# Side-chain preferences of a nanobody against a DUF2442 domain-containing protein

A loop histidine is the landmark of this site on a DUF2442 domain-containing protein from Gammaproteobacteria, lying near helical leucines and a largely hydrophobic strand. The binder is a 115-residue nanobody, and each chain is numbered sequentially rather than by an antibody scheme. All structures and effects described here come from computational prediction, not measurement.

Target sequence: MKLVDFKHQQNYLFSLTFENGECKVVDLQHLLEKHLDVADLSSARLDKDWGCLEFKDGMVDIEPKTLYRYANKETNQLPATASSHPIVVSQTAR

Starting nanobody: EVQLVESGGGLVQAGESLRLSCAASGSGINVDWMGWYRQPPGKQREGVAAIDSGGRLEYAESVKGRFAISKANAKNTVYLQMNSLRPEDTAVYYCKVEDLEIGYWGQGTQVTVSS

Computed backbone of the complex, before any changes:
Amino acid sequence: MKLVDFKHQQNYLFSLTFENGECKVVDLQHLLEKHLDVADLSSARLDKDWGCLEFKDGMVDIEPKTLYRYANKETNQLPATASSHPIVVSQTAR
Amino acid sequence: EVQLVESGGGLVQAGESLRLSCAASGSGINVDWMGWYRQPPGKQREGVAAIDSGGRLEYAESVKGRFAISKANAKNTVYLQMNSLRPEDTAVYYCKVEDLEIGYWGQGTQVTVSS
Repeated sequence: MKLVDFKHQQNYLFSLTFENGECKVVDLQHLLEKHLDVADLSSARLDKDWGCLEFKDGMVDIEPKTLYRYANKETNQLPATASSHPIVVSQTAR
Repeated sequence: EVQLVESGGGLVQAGESLRLSCAASGSGINVDWMGWYRQPPGKQREGVAAIDSGGRLEYAESVKGRFAISKANAKNTVYLQMNSLRPEDTAVYYCKVEDLEIGYWGQGTQVTVSS
């Protein structure tokens, strides 16, 4: 489920729009706070080919399936699937 | 904040070997997995090899038997040994690590294989 648009609202709040038409305001603090300061969030950009949310000129990214999970739970949950991003020959994972 | 430093790229002839290194610095973090991607000229970035925290390995079919990924946990460093290099292996090679669902990328190192 690719991200097709976003808007950084304030602090760690993002409006996320996905390719299936869902649009949700999501608090990404629990996901991002250990990795990015609030000042870094102004660097947010969309990779339209991969549907990733990127920061710091693409040096940091979040895969669309992670974003979709956070958007659909409305509360942050820390999954146990640390190896959910294996290498894929196709370009669909990244 | 995690920073990745790639090294080991260069120009080699077909059939030769090259070893890439990627050191993660600026943190005492445990990474969930580390891996290598590459972007050939005019093509999309593609996955090459990965190793997770438990030592599980994954390879793209095009590099199986020729490339070997390994890591030095005490240094937060991942290596890519590239043997029997071919011109089609020419690409910018990027290191990626995942720490708590966040991906970090290196700046890339050029590997050029001449025939």

Each mutant is compared with the parent, meaning the best design up to that point, and its edits are carried forward only where stated.

## CDR3 beside the target's histidine loop

As a result of Y104N in the binder's CDR3, predicted affinity is lost. The parent's tyrosine hydrogen-bonds to target H35 and rests against both H35 and V60. Asparagine may be too short to do the same, although the mutant cannot be placed reliably on the target.

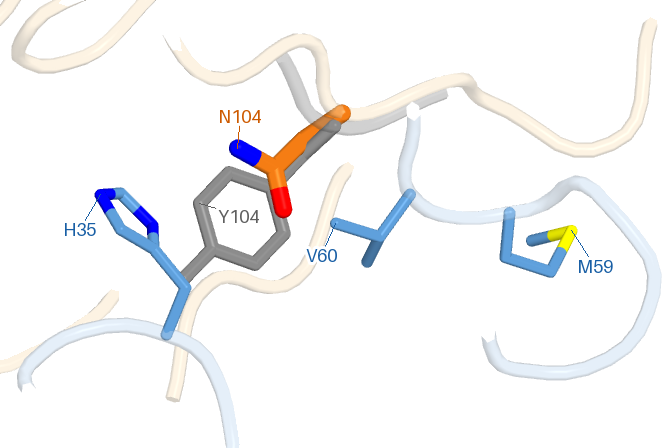
Y104N beside target H35, M59 and V60, with the old side chain gray, the new one orange and target residues blue. Only one of the repeated predictions is pictured each time, with dashes for its possible hydrogen bonds; a bond that most other predictions lack is treated as absent in the text.

The Y104W mutant is predicted to bind more loosely than the parent. It too lacks a dependable pose, which suggests that an aromatic ring alone is not enough to replace tyrosine against target H35 and V60.

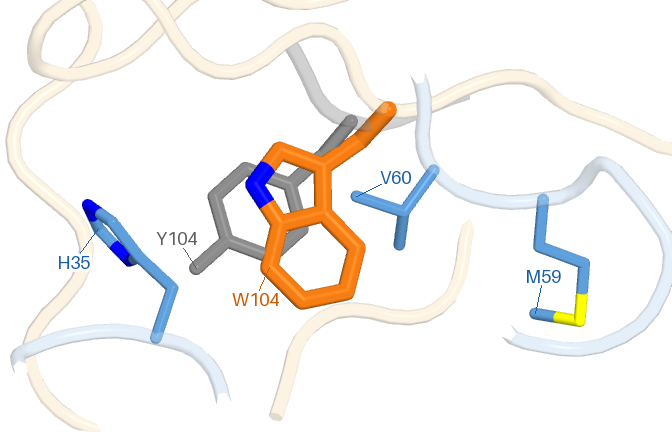
Y104W with target H35, M59 and V60.

Where E98V, L100F, G103Y and Y104I are made together in CDR3, modelled affinity is preserved. Binder V98 gives up target H85, F100 stays peripheral, and I104 still touches H35 but loses the hydrogen bond and the V60 contact. Binder Y103 keeps the backbone bond to target D61, lies against D61 and E63, and hydrogen-bonds to E63. As the pose shifts, binder K96 loses its salt bridges to those acids and binder D99 pairs with target K34, so gains may offset losses.

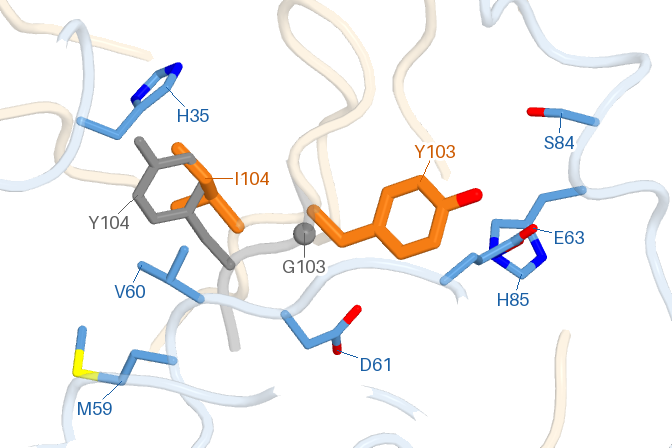
G103Y and Y104I near target H35, V60, D61 and E63.

## CDR1, CDR2 and the target's C-terminal stretch

If the binder is given D32S in CDR1, it is expected to bind no differently. The aspartate's contact with target A82 disappears, as does the hydrogen bond from binder E98 to target H85, so neither appears essential.

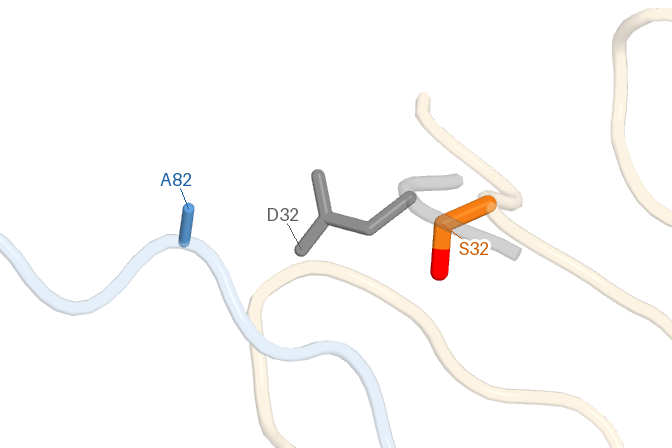
D32S next to target A82.

With W33N, also in CDR1, computed target engagement is comparable to the parent's. Tryptophan leans on target H85, whereas asparagine finds no lasting partner, implying that this packing contributes little.

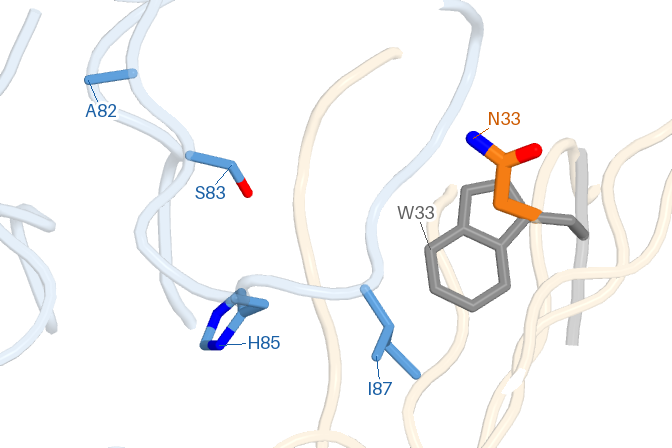
W33N near target A82, S83, H85 and I87.

It would seem that D52A, E58N, I102S and Y104Q leave predicted affinity far lower. In the parent's CDR2, D52 has no stable contact, while E58 meets target P86 and the backbone of I87. In CDR3, I102 nestles among target L31, H35 and I62. Polar replacements for binder I102 and Y104 are plausible causes, but the mutant has no reliable pose and the edits cannot be separated.

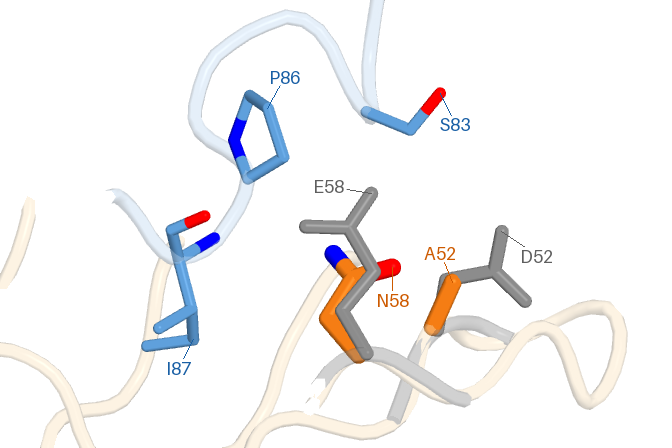
E58N and D52A, overlaid on the parent's pose, near target S83, P86 and I87.

## CDR3 along the target's strand and helices

As a result of G103N, predicted affinity is gained, and this mutant becomes the parent. Glycine offers only a backbone hydrogen bond to target D61. Asparagine retains it and adds side-chain packing and hydrogen bonding to the same residue, apparently outweighing the loss of binder K96's salt bridge to D61.

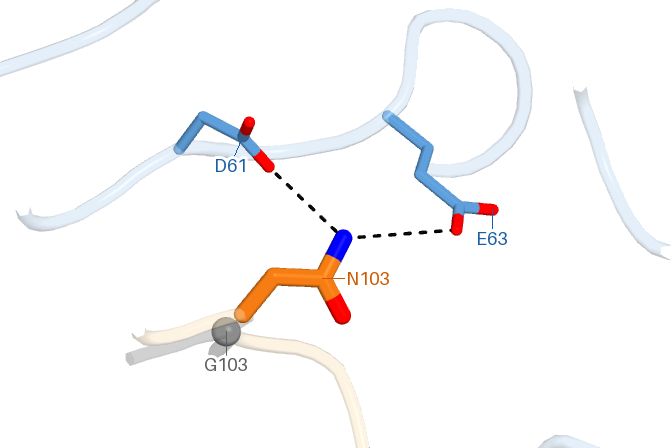
G103N beside target D61 and E63.

The combination of E58D, E98D, I102P and N103H is predicted to bind far more loosely than the parent. It shortens the binder acids that touch target P86 and S84, and replaces the side chains facing target I62 and D61. Proline might distort the neighbouring backbone pairing, but no trustworthy pose emerges and no single edit can be blamed.

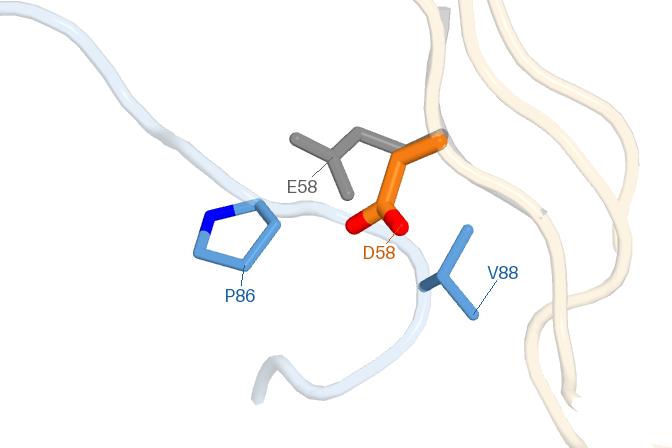
E58D, overlaid on the parent's pose, with target P86 and V88.

Where D99W is made in CDR3, modelled affinity climbs sharply, and the edit is carried forward. Both side chains lie against target H35, but the indole probably offers the histidine a broader surface that is easier to bury than a carboxylate. Binder framework R45 also gains contact with target A93.

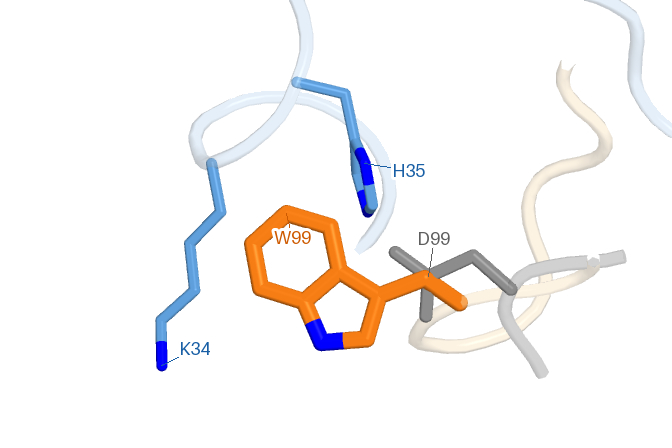
D99W beside target K34 and H35.

If the binder is given R56N, E101D, I102L and Y104K, it is expected to bind far worse. Binder R56, in CDR2, has only a glancing contact with target S84 to lose. The shorter D101 keeps the salt bridge to target R69 but no longer reaches L31 or Y70. Binder L102 trades target L31 for L32 and V60, while binder K104 merely grazes H35 and M59. Any of these CDR3 changes could contribute.

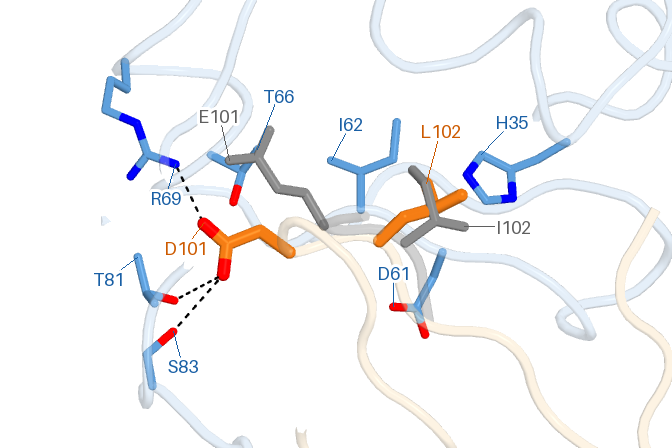
E101D and I102L among target H35, I62, T66 and R69.

With Y104D alone, computed target engagement is greatly reduced. Aspartate still hydrogen-bonds to target H35 but loses the packing against H35 and V60, and binder E101 loses its bond to target Y70. New contacts from binder E1 and W99 to the histidine loop do not compensate, suggesting that tyrosine's ring matters beyond its hydrogen bond.

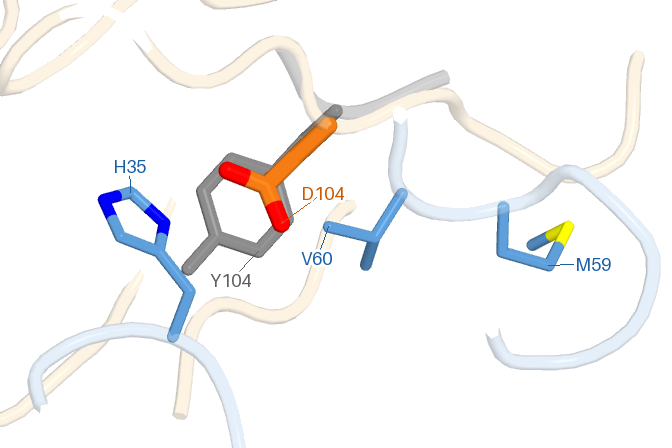
Y104D with target H35, M59 and V60.

The edits S53V, Y59T, E98D and I102K appear to leave predicted affinity far lower. In the parent, CDR2 residues S53 and Y59 have little or no target contact, and E98 lies near the like-charged target E63. Placing lysine against target L31 and I62 is a likely liability, though the grouped edits and an unresolved pose leave this uncertain.

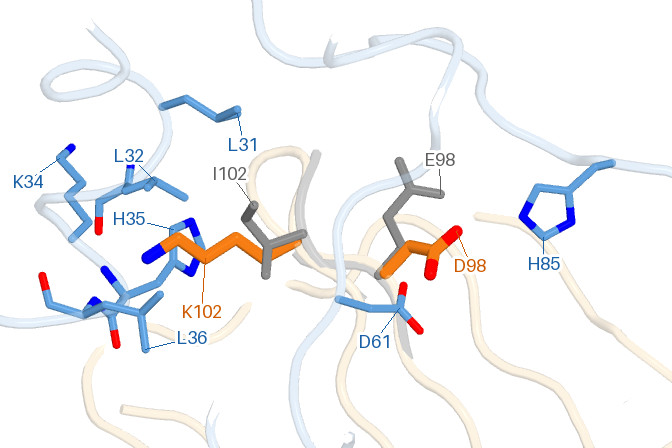
I102K and E98D, overlaid on the parent's pose, near target L31, H35, D61 and H85.

As a result of I102H, much predicted affinity is lost. Histidine keeps the isoleucine's target neighbours, also reaches L32 and V60, and hydrogen-bonds to H35, while binder R45 parts from target A93. The contacts alone do not explain so large a drop; burying a polar ring among aliphatic side chains may be costly.

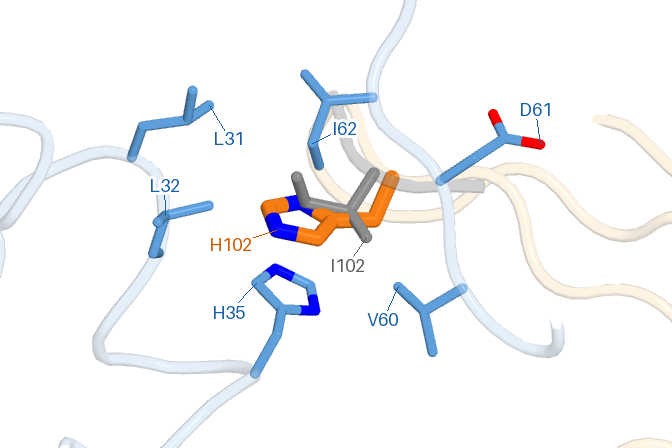
I102H among target L31, L32, H35, V60 and I62.

## The CDR3 pocket and its flanking loops

The mutant carrying I29L, W33E, E58D and E98L is predicted to bind more tightly, and all four edits pass into the parent. None of the new side chains holds a steady target contact. Binder position 29 has none to begin with, position 33 releases target H85 and I87, and position 58 releases I87. Binder L98 removes a negative charge near target E63. The pose shifts, bringing framework Y37 onto target W50 and framework Q44 into a hydrogen bond with target D49, while binder R45 leaves target A93 and the like-charged R94. Reduced repulsion and new framework contacts may both help, but no edit is isolated.

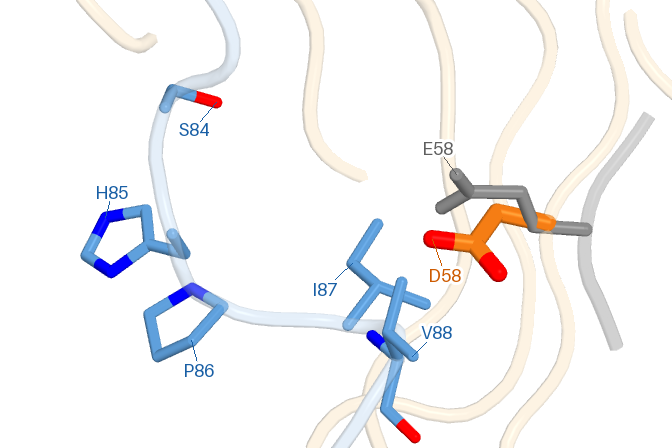
E58D alongside target S84 through V88.

Where I102N is made, modelled affinity slips. Asparagine hydrogen-bonds to target H35 and the L31 backbone but no longer packs against L31. Binder L100 also loses its backbone bond to target H35, and binder W105 its packing against target M59. Polar bonds again seem a poor exchange for hydrophobic fit.

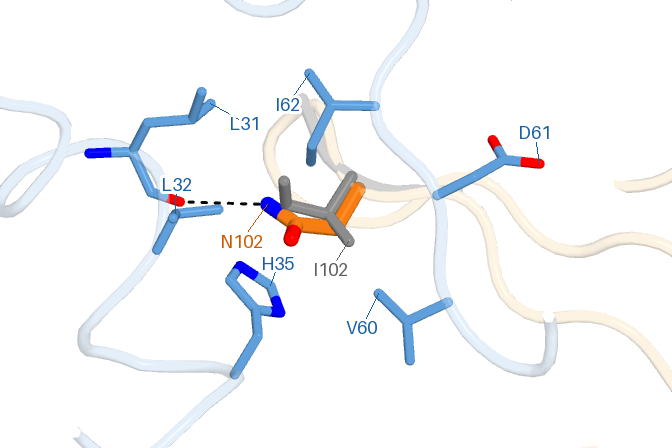
I102N among target L31, L32, H35, V60 and I62.

If the binder is given S53Y, Y59G, L98H and E101I, it is expected to bind far worse. The CDR2 replacements make little or no contact, and binder H98 meets target A82. Binder I101 retains target L31 and T66 and reaches L78 and A80, but forfeits the R69 salt bridge and Y70 hydrogen bond. Binder I102 and N103 also lose packing against target L31 and D61, respectively. Removal of the glutamate is a plausible cause, though it is not tested alone.

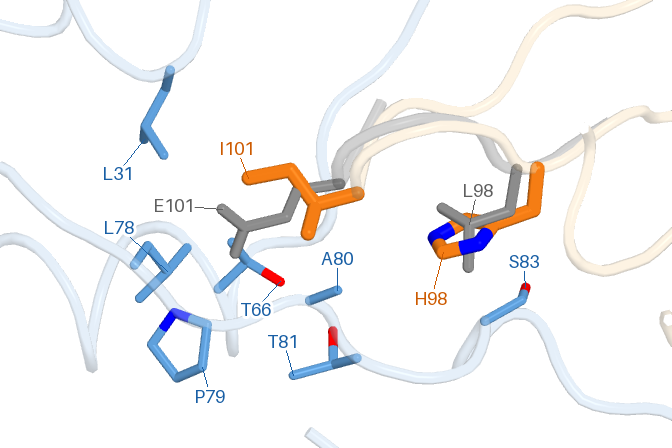
E101I and L98H near target L31, T66, L78 and A80.

With the CDR2 reversion D58E, computed target engagement is comparable to the parent's, and D58 stays. The longer glutamate reaches target I87 in a shifted pose, a contact that seems to add little.

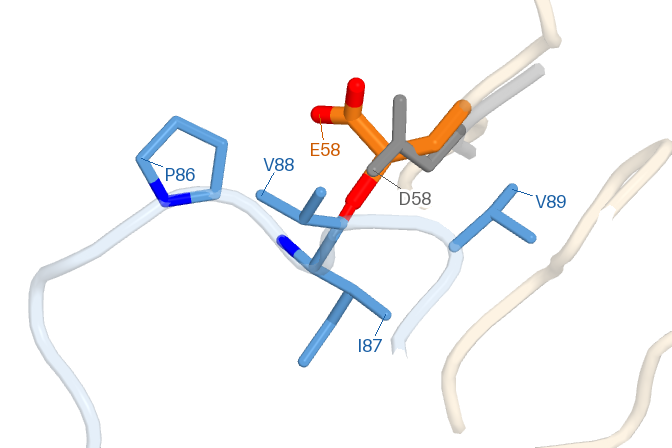
D58E alongside target P86 through V89.

It would seem that Y59G leaves predicted affinity where it was. The pose moves, but neither residue at this CDR2 position steadily engages the target. This edit alone is therefore unlikely to explain the large loss in the grouped mutant that contains it.

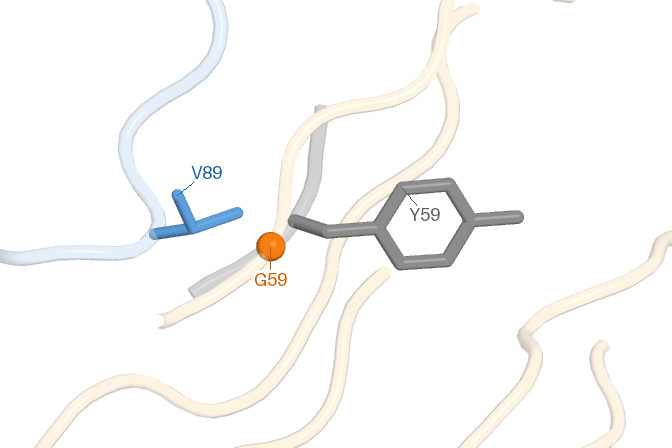
Y59G near target V89.

## The interface as a whole

The best design carries G103N, D99W, I29L, W33E, E58D and E98L. Its interface is modelled with confidence, and it is predicted to bind far better than the starting nanobody.

Final nanobody: EVQLVESGGGLVQAGESLRLSCAASGSGLNVDEMGWYRQPPGKQREGVAAIDSGGRLDYAESVKGRFAISKANAKNTVYLQMNSLRPEDTAVYYCKVLWLEINYWGQGTQVTVSS

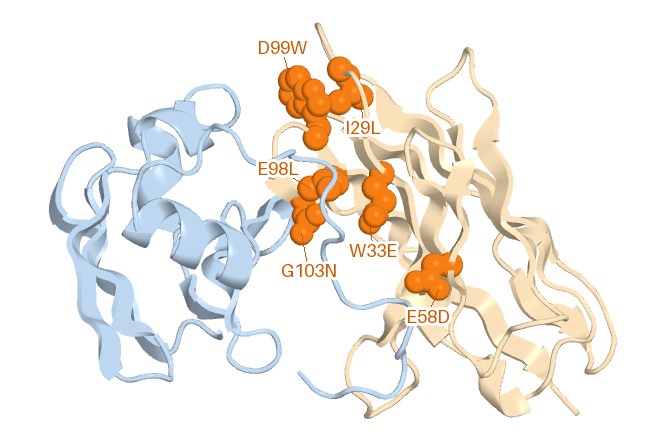
The final complex, with the target pale blue, the binder pale orange and side chains that differ from the start as orange spheres.

The predictions favor a CDR3 that surrounds target H35 and pairs with the nearby strand. On the binder, this means tryptophan at 99 against H35, isoleucine at 102 among target L31, H35 and I62, and tyrosine at 104 to combine ring packing with a hydrogen bond. Asparagine at 103 suits target D61, and glutamate at 101 appears to suit target R69 and Y70, although that evidence comes from grouped edits. Framework W105 continues the strand pairing, while framework Y37 and Q44 meet target W50 and D49; none of these is tested by substitution.

The predictions disfavor polar side chains at binder position 102, even when they add hydrogen bonds, and asparagine, aspartate or tryptophan at 104. An uncharged residue at 98 may be preferable near target E63. Contacts from CDR1 and CDR2 to the target's C-terminal stretch appear largely dispensable.